# Fitting a minibinder to a Natronomonas endonuclease domain

How can a small protein grip a surface where hydrophobic side chains lie among charged ones? This site on a PD(D/E)XK endonuclease domain-containing protein from Natronomonas offers a helix with a nonpolar stripe, bordered by acidic and basic groups, and an acidic loop nearby. Covering the stripe sheds water favorably, but covering a charge without giving it a partner is costly.

Target sequence: MNTKERGDLTEVIAVAELKRYGYTVSTPVGETARYDLLLDTGAEILRIQCKTGWIRDEECLVFKACSTEYNASGHHANRSYEGEVDAFLVRNPDEDGLFFVPVSDAPSREMTLRLNGGAHPQQNAASEYRLDERLPF

Starting minibinder, 87 residues: MARSSSRSRRARARRRSRLSAADRRLVRRQVARYLRKYFGRSFNKRAFLKVVLEFRRQLGSDSRAARRIFYVFAEDLFLAFRRRRRR

Predicted complex (target, then binder):
């Protein structure tokens, strides 16, 4: 399964889970939006970017919390989603689970979520971001 | 290269091993059912979403067991239709 196919699977799973909770979910027309879907919680509309994570050392779920852009001079730059996306909906590709991560909680590049055990003070516990514990909004 | 494909197969095998035999049979039957329903028809992302939403609703439960079944079904369904098109 290539990167596009994995992303499509993640979006479909995300939409299905959000719809099961009774929320309206909308997708943008075209490919220019910085978000993959809009989640209508009834109280607010959230701009969501879906991310397929990867597993590191069988202990951590990692995802990229930015995009890569080329500037006019040809240099690579990481572009933040702040102001354009409200949250990430991150899928663990190896196990069941979606994680709702506010953009404000994410570092500028990669975010690491510990899957097992308690969180260290310097680490984020995946258990604190589980979608099913954040719902209903 | 081949490692990417091998890693995906191992991840899928681990997810399937967490299902009971009855739940694995349920997934196989439902994937086969939808393969038959869409025989000779286009199976694009919209159709995939429709099927996945229907199956998720039919499971009805919010339990971790139901989510495991759903995730295995979604992936197995996707791969089954992908294999059909590559022929």
């Amino acid at each position: 399964m290539n990167t596009k196919e994995r992303g499509d699977l993640t979006e479909v799973i995300a939409v299905a889970e959000l719809k099961r909770y009774g929320y309206t979910v909308s997708t943008p027309v075209g490919e220019t939006a910085r978000y993959d879907l809009l989640l209508d919680t009834g109280a607010e509309i959230l701009r969501i970017q879906c991310k397929t994570g990867w597993i590191r050392d069988e202990e951590c779920l990692v995802f990229k919390a930015c995009s890569t852009e080329y500037n006019a001079s040809g240099h690579h730059a990481n572009r933040s989603y702040e102001g354009e996306v409200d949250a990430f909906l991150v899928r663990n590709p190896d196990e069941d689970g979606l994680f709702f991560v506010p953009v404000s909680d994410a570092p500028s590049r990669e975010m690491t979520l510990r899957l097992n055990g308690g969180a260290h003070p310097q680490q984020n516990a995946a258990s604190e971001y589980r979608l099913d514990e954040r719902l209903p909004f | 290269m081949a490692r990417s494909s091998s890693r995906s197969r191992r991840a899928r095998a681990r997810r399937r091993s967490r299902l009971s035999a009855a739940d694995r049979r349920l997934v196989r039957r439902q994937v086969a059912r939808y393969l038959r329903k869409y025989f000779g028809r286009s199976f694009n992302k919209r159709a995939f979403l429709k099927v996945v939403l229907e199956f998720r609703r039919q499971l009805g439960s919010d339990s971790r067991a139901a989510r495991r079944i759903f995730y295995v079904f979604a992936e197995d369904l996707f791969l089954a239709f992908r294999r059909r098109r590559r022929r």

All structures and outcomes here are computed, with binding judged from models of the complex rather than measured. Edits are always to the binder, and each mutant is compared with the parent sequence, the best design so far, which is replaced only when a mutant improves on it.

## 1. Mutant K45N

What does K45N do to binding strength?

Result: Predicted binding strength decreases.

Lys45, in the binder's third helix, lies against target Val12 and forms salt bridges with target Asp8 and Glu11. The shorter, neutral asparagine only grazes Asp8, suggesting that this acidic edge rewards reach, positive charge or both.

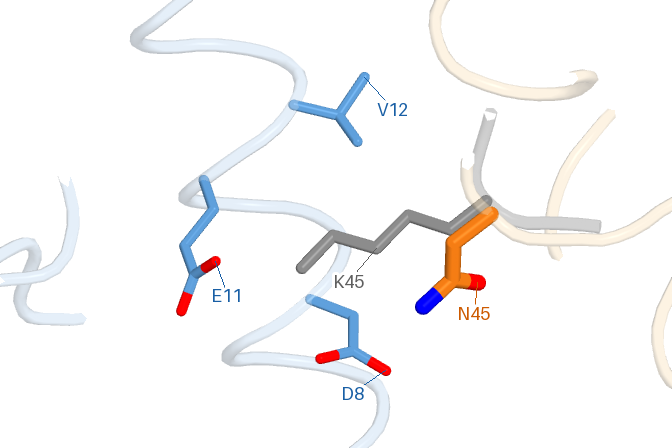
The K45N edit, with the old side chain in gray, the new one in orange, and target Asp8, Glu11 and Val12 in blue. Only one of the repeated predictions is pictured each time, with dashes for its possible hydrogen bonds; a bond that most other predictions lack is treated as absent in the text.

## 2. Mutant R56F, R67I, F78I

Is the binder improved by R56F, R67I and F78I together?

Result: It appears not; predicted binding worsens greatly.

In the parent sequence, Arg56 pairs with target Glu17, Arg67 sits near target Arg20 and Arg130, and Phe78 covers target Met1 and Glu5. The mutant cannot be placed reliably on the target. Hydrophobic groups may suit the charged patch poorly, but we cannot single out an edit.

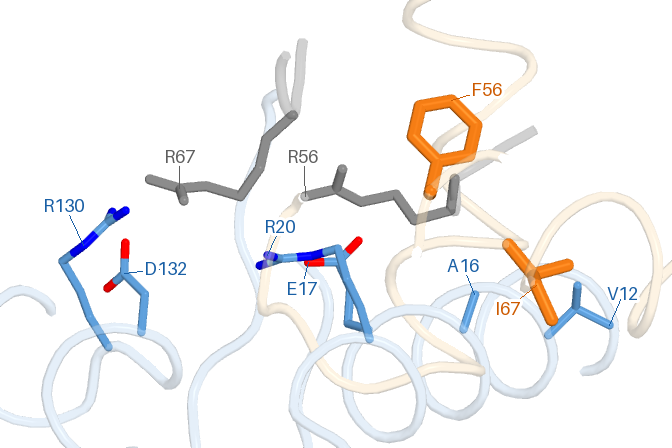
R56F and R67I, laid onto the parent's pose, near target Glu17, Arg20 and Arg130.

## 3. Mutant D62S

Would you expect D62S to destabilise the complex?

Result: No, its predicted stability stays about the same.

Binder Asp62 reaches from a loop to form a salt bridge with target Arg20, which serine hardly contacts. That bridge seems dispensable, perhaps because water solvates the separated charges nearly as well.

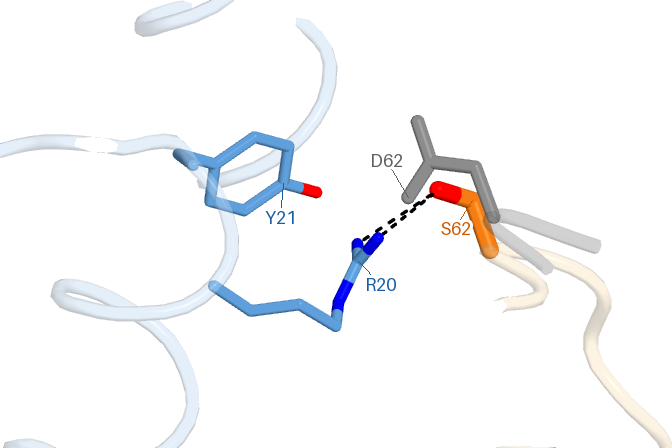
D62S beside target Arg20 and Tyr21.

## 4. Mutant F78N

Is F78N worth pursuing for binding?

Result: Not for binding, which is predicted to be essentially unchanged.

In the binder's fourth helix, Phe78 rests on target Met1 and Glu5, whereas asparagine hydrogen-bonds to the Glu5 backbone. Elsewhere, binder Lys45 loses its salt bridge with target Asp8. The aromatic ring is apparently not required.

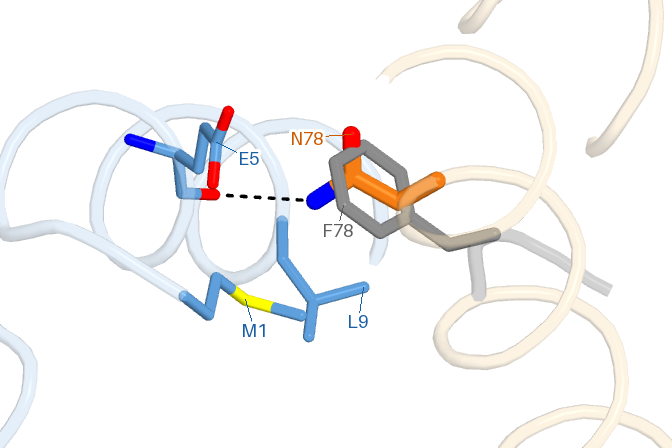
F78N with target Met1, Glu5 and Leu9.

## 5. Mutant R82Q

How does R82Q affect binding strength?

Result: Computed binding strength falls.

Arg82, farther along the binder's fourth helix, forms a salt bridge with target Glu5. Glutamine still touches Glu5 but cannot complement its charge. That loss may outweigh gains elsewhere, including a bridge from binder Arg15 to target Asp96.

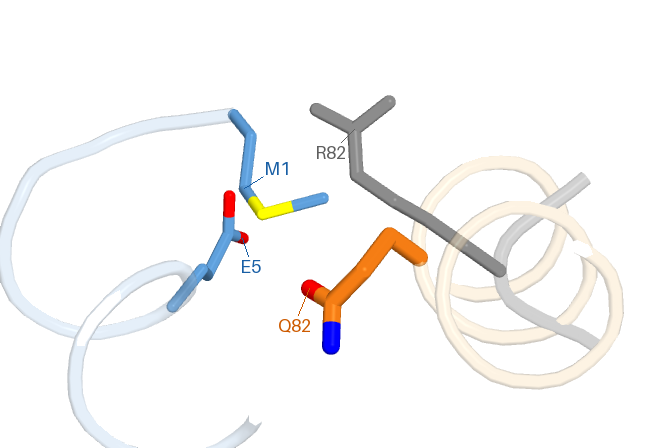
R82Q beside target Met1 and Glu5.

## 6. Mutant R67D

Does R67D improve the binder?

Result: It appears not; modelled binding worsens.

Arg67, in the binder's fourth helix, sits close to the like charges of target Arg20 and Arg130, so reversing its charge sounds attractive. Yet aspartate scarcely reaches Arg20. It may be too short, and target Glu17 may repel it.

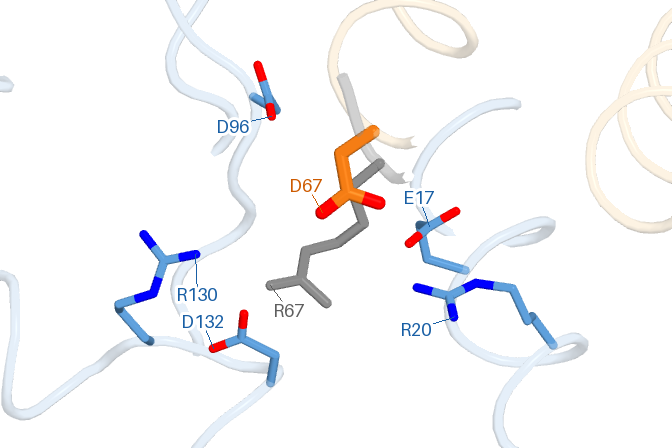
R67D among target Glu17, Arg20, Asp96, Arg130 and Asp132.

## 7. Mutant K45R, L49F, D62Y

Would you expect K45R, L49F and D62Y to destabilise the complex?

Result: Yes, it is predicted to be strongly destabilised.

In the parent sequence, Lys45 pairs with target Asp8 and Glu11, Leu49 fits against target Val12 and Val15, and Asp62 pairs with target Arg20. No dependable bound arrangement emerges for the mutant. Every replacement is bulkier, so crowding is plausible, though the contacts cannot establish it.

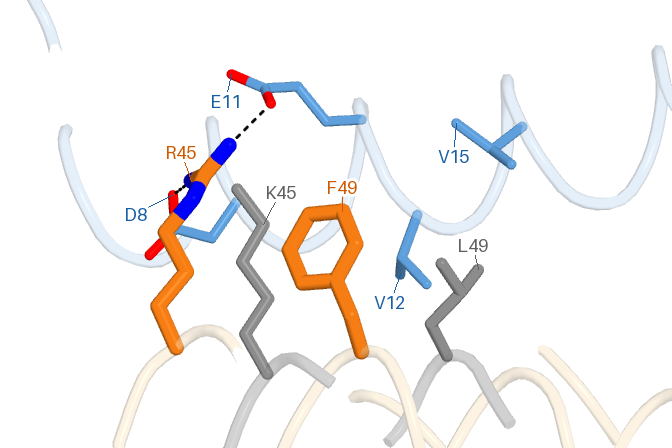
K45R and L49F with target Asp8, Glu11, Val12 and Val15.

## 8. Mutant R3S, I69M, F78S

Is the combination of R3S, I69M and F78S worth pursuing?

Result: Yes, it is predicted to bind better, and it becomes the parent sequence.

Binder positions 3, in a loop, and 69, in the fourth helix, make no lasting target contact before or after. Ser78 only brushes target Met1 and Glu5, which the ring used to cover. Meanwhile, binder Arg7 meets target Asp94, binder Arg82 meets target Met1, and binder Arg67 replaces Arg56 as the partner of target Glu17. The edited residues' own contacts do not explain the gain, and no single edit can take the credit.

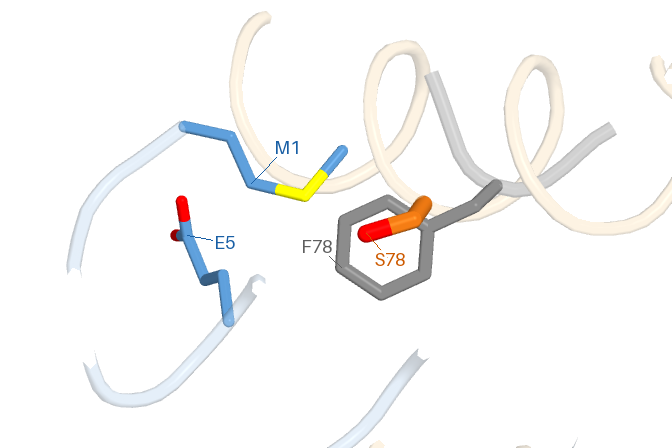
F78S beside target Met1 and Glu5.

## 9. Mutant L53A, E75D, S78P

What is the impact of L53A, E75D and S78P on binding strength?

Result: Predicted binding strength drops sharply.

Binder Leu53 normally lies against target Ala16 and Lys19, Glu75 against target Leu9, and Ser78 just beside target Met1 and Glu5. Where the mutant would sit is uncertain. The shortened side chains may lose packing, and proline may distort the fourth helix.

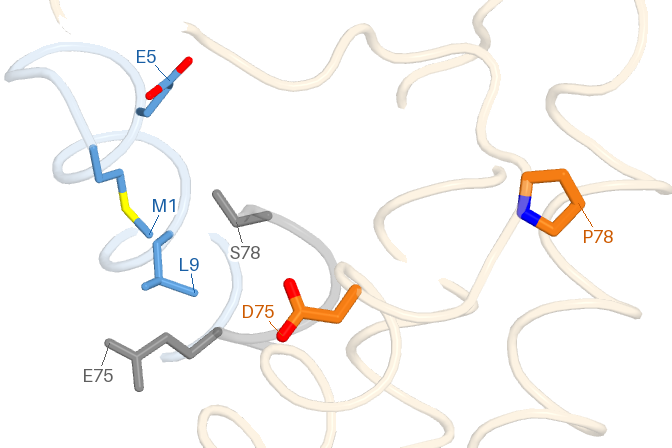
E75D and S78P, laid onto the parent's pose, near target Met1, Glu5 and Leu9.

## 10. Mutant R67Q

Is the binder improved by R67Q?

Result: It appears so; predicted binding strengthens, and the edit joins the parent sequence.

Binder Arg67 pairs with target Glu17 but also presses against the positive target Arg20. Glutamine keeps the packing on Arg20 and hydrogen-bonds to both residues. Its neutral amide can donate and accept hydrogen bonds, which probably suits these opposite charges better than either arginine or aspartate does.

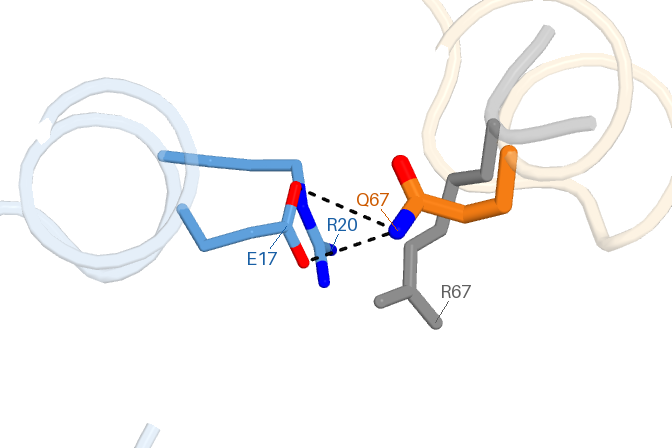
R67Q with target Glu17 and Arg20.

## 11. Mutant R14V, R18Q, L49F

Should we expect R14V, R18Q and L49F to destabilise the complex?

Result: Yes, the modelled complex is likely less stable.

In the binder's first helix, Arg14 skims target Asp94 and Glu95, and Arg18 forms a salt bridge with Glu95. Neither replacement stays in contact. Binder Phe49 keeps leucine's contact with target Val12 but exchanges Val15 for the acidic Asp8 and Glu11. Either the lost charge pairing or the ring's polar surroundings could be responsible.

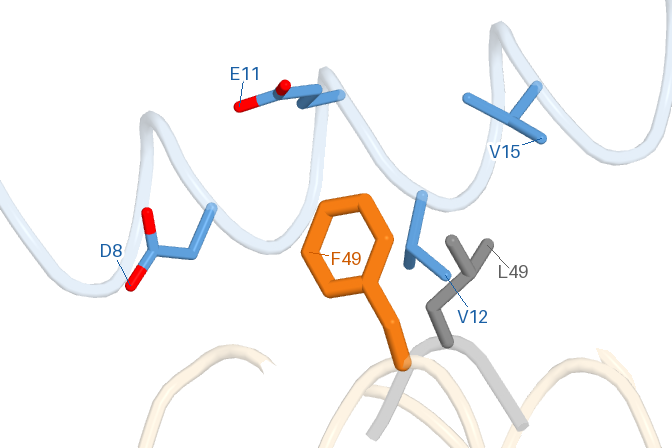
L49F among target Asp8, Glu11, Val12 and Val15.

## 12. Mutant A74D

Is A74D worth pursuing for binding?

Result: No, it is predicted to bind far worse.

Ala74, in the binder's fourth helix, tucks against target Ile13. With aspartate, the binder finds no convincing placement. A likely reason is that a larger, charged group would have to shed water against a nonpolar surface.

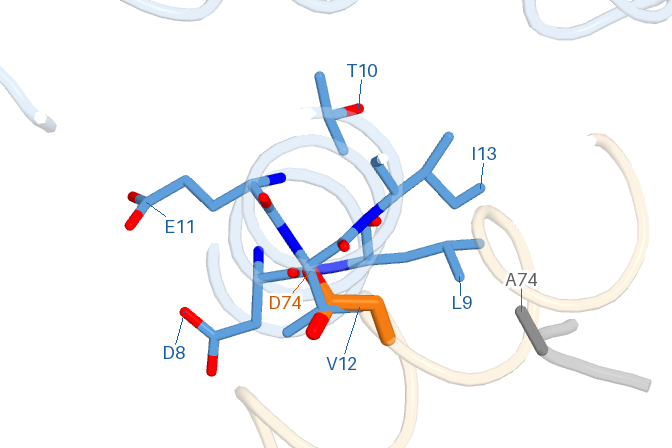
A74D, laid onto the parent's pose, near target Leu9, Val12 and Ile13.

## 13. Mutant K45M

What happens to binding strength with K45M?

Result: It is computed to decrease.

Like binder Lys45, methionine lies along target Asp8 and Glu11, and it even adds contact with target Val12, but the salt bridge to Glu11 disappears. Taken with K45N, this suggests that length alone is insufficient and the charge matters.

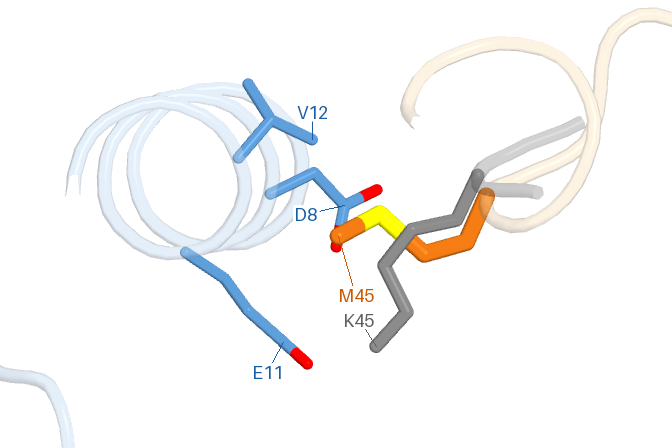
K45M with target Asp8, Glu11 and Val12.

## 14. Mutant F70M

Does F70M make a better binder?

Result: It appears not; predicted binding weakens.

Phe70, in the binder's fourth helix, covers target Ile13 and Ala16. Methionine keeps Ala16 but leaves Ile13 for Glu17, and binder Gln67 stops packing against target Arg20. The broad, rigid ring probably covers the hydrophobic stripe better than a flexible chain.

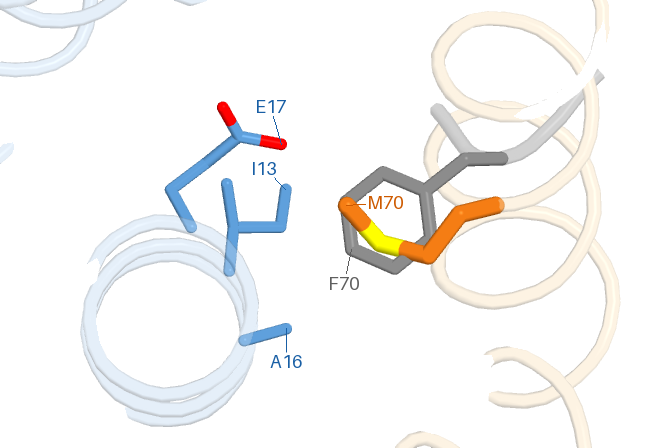
F70M beside target Ile13, Ala16 and Glu17.

## 15. Mutant R7D, R18Y, K45N

Would you expect R7D, R18Y and K45N to destabilise the complex?

Result: Yes, a large loss of stability is predicted.

Binder Arg7, Arg18 and Lys45 form salt bridges with target Asp94, Glu95 and Glu11, respectively. In the mutant, Asp7 and Tyr18 make no sustained contact, while Asn45 touches and hydrogen-bonds to target Asp8. Lost charge complementarity is a reasonable explanation, although each edit's share is unknown.

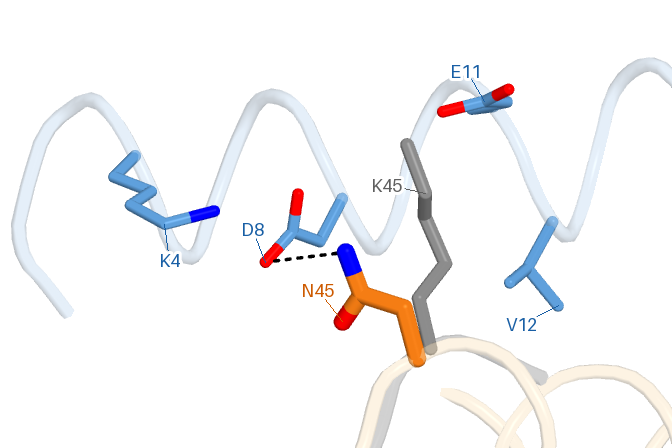
K45N with target Lys4, Asp8, Glu11 and Val12.

## 16. Mutant F48L

Is F48L worth pursuing for binding?

Result: Yes, it is predicted to bind better, and the edit is kept.

In the binder's third helix, Leu48 rests on target Leu9 and Val12, just as phenylalanine does. Elsewhere, binder Arg15 gains contact with target Glu95, and binder Tyr71 with target Gly97. The smaller side chain may let the binder settle closer, but its own contacts do not explain the gain.

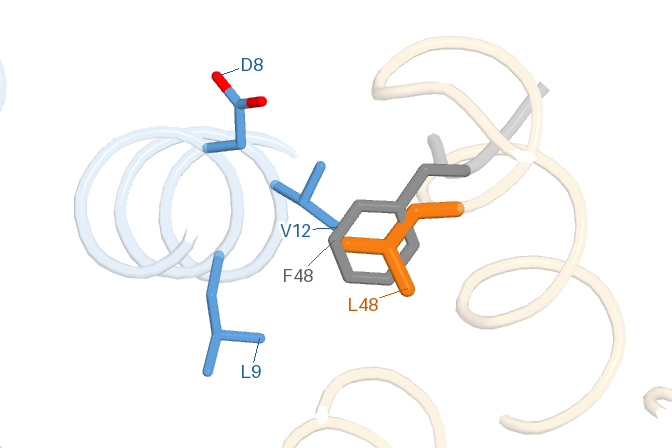
F48L beside target Asp8, Leu9 and Val12.

## What does this target want from a binder?

The best design carries R3S, F48L, R67Q, I69M and F78S. Its interface is modelled with confidence, and it is predicted to bind far better than the starting design.

Final sequence: MASSSSRSRRARARRRSRLSAADRRLVRRQVARYLRKYFGRSFNKRALLKVVLEFRRQLGSDSRAAQRMFYVFAEDLSLAFRRRRRR

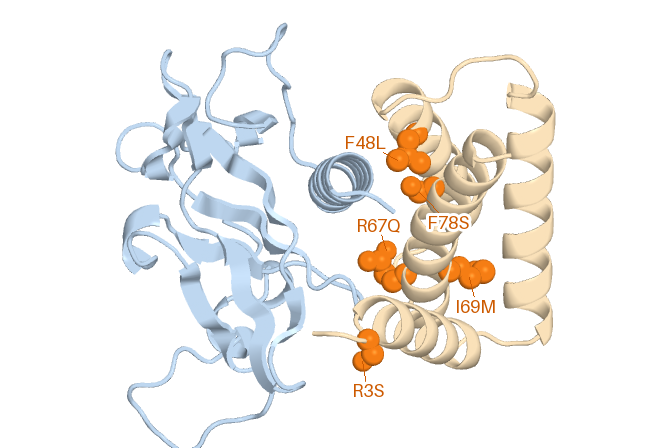
The final complex, with the target in pale blue, the binder in pale orange, and side chains that differ from the start as orange spheres.

The predictions favor a fitted hydrophobic center over target Leu9, Val12, Ile13 and Ala16. In the binder, that means leucine at 48, an aromatic ring at 70 and a small nonpolar residue at 74, with Leu49, Val52, Leu53 and Tyr71 completing the packing.

Around this center, they favor positive binder residues facing target acids: Lys45 at Glu11, Arg82 at Glu5 and, on the evidence of combined edits only, first-helix arginines at Asp94 and Glu95. Between target Glu17 and Arg20, binder position 67 does best with neutral glutamine. Binder positions 62 and 78 tolerate small polar side chains.

The predictions argue against neutralising binder positions 45 or 82, placing aspartate at 67 or 74 and, less certainly, adding bulk at 49 or proline within the fourth helix.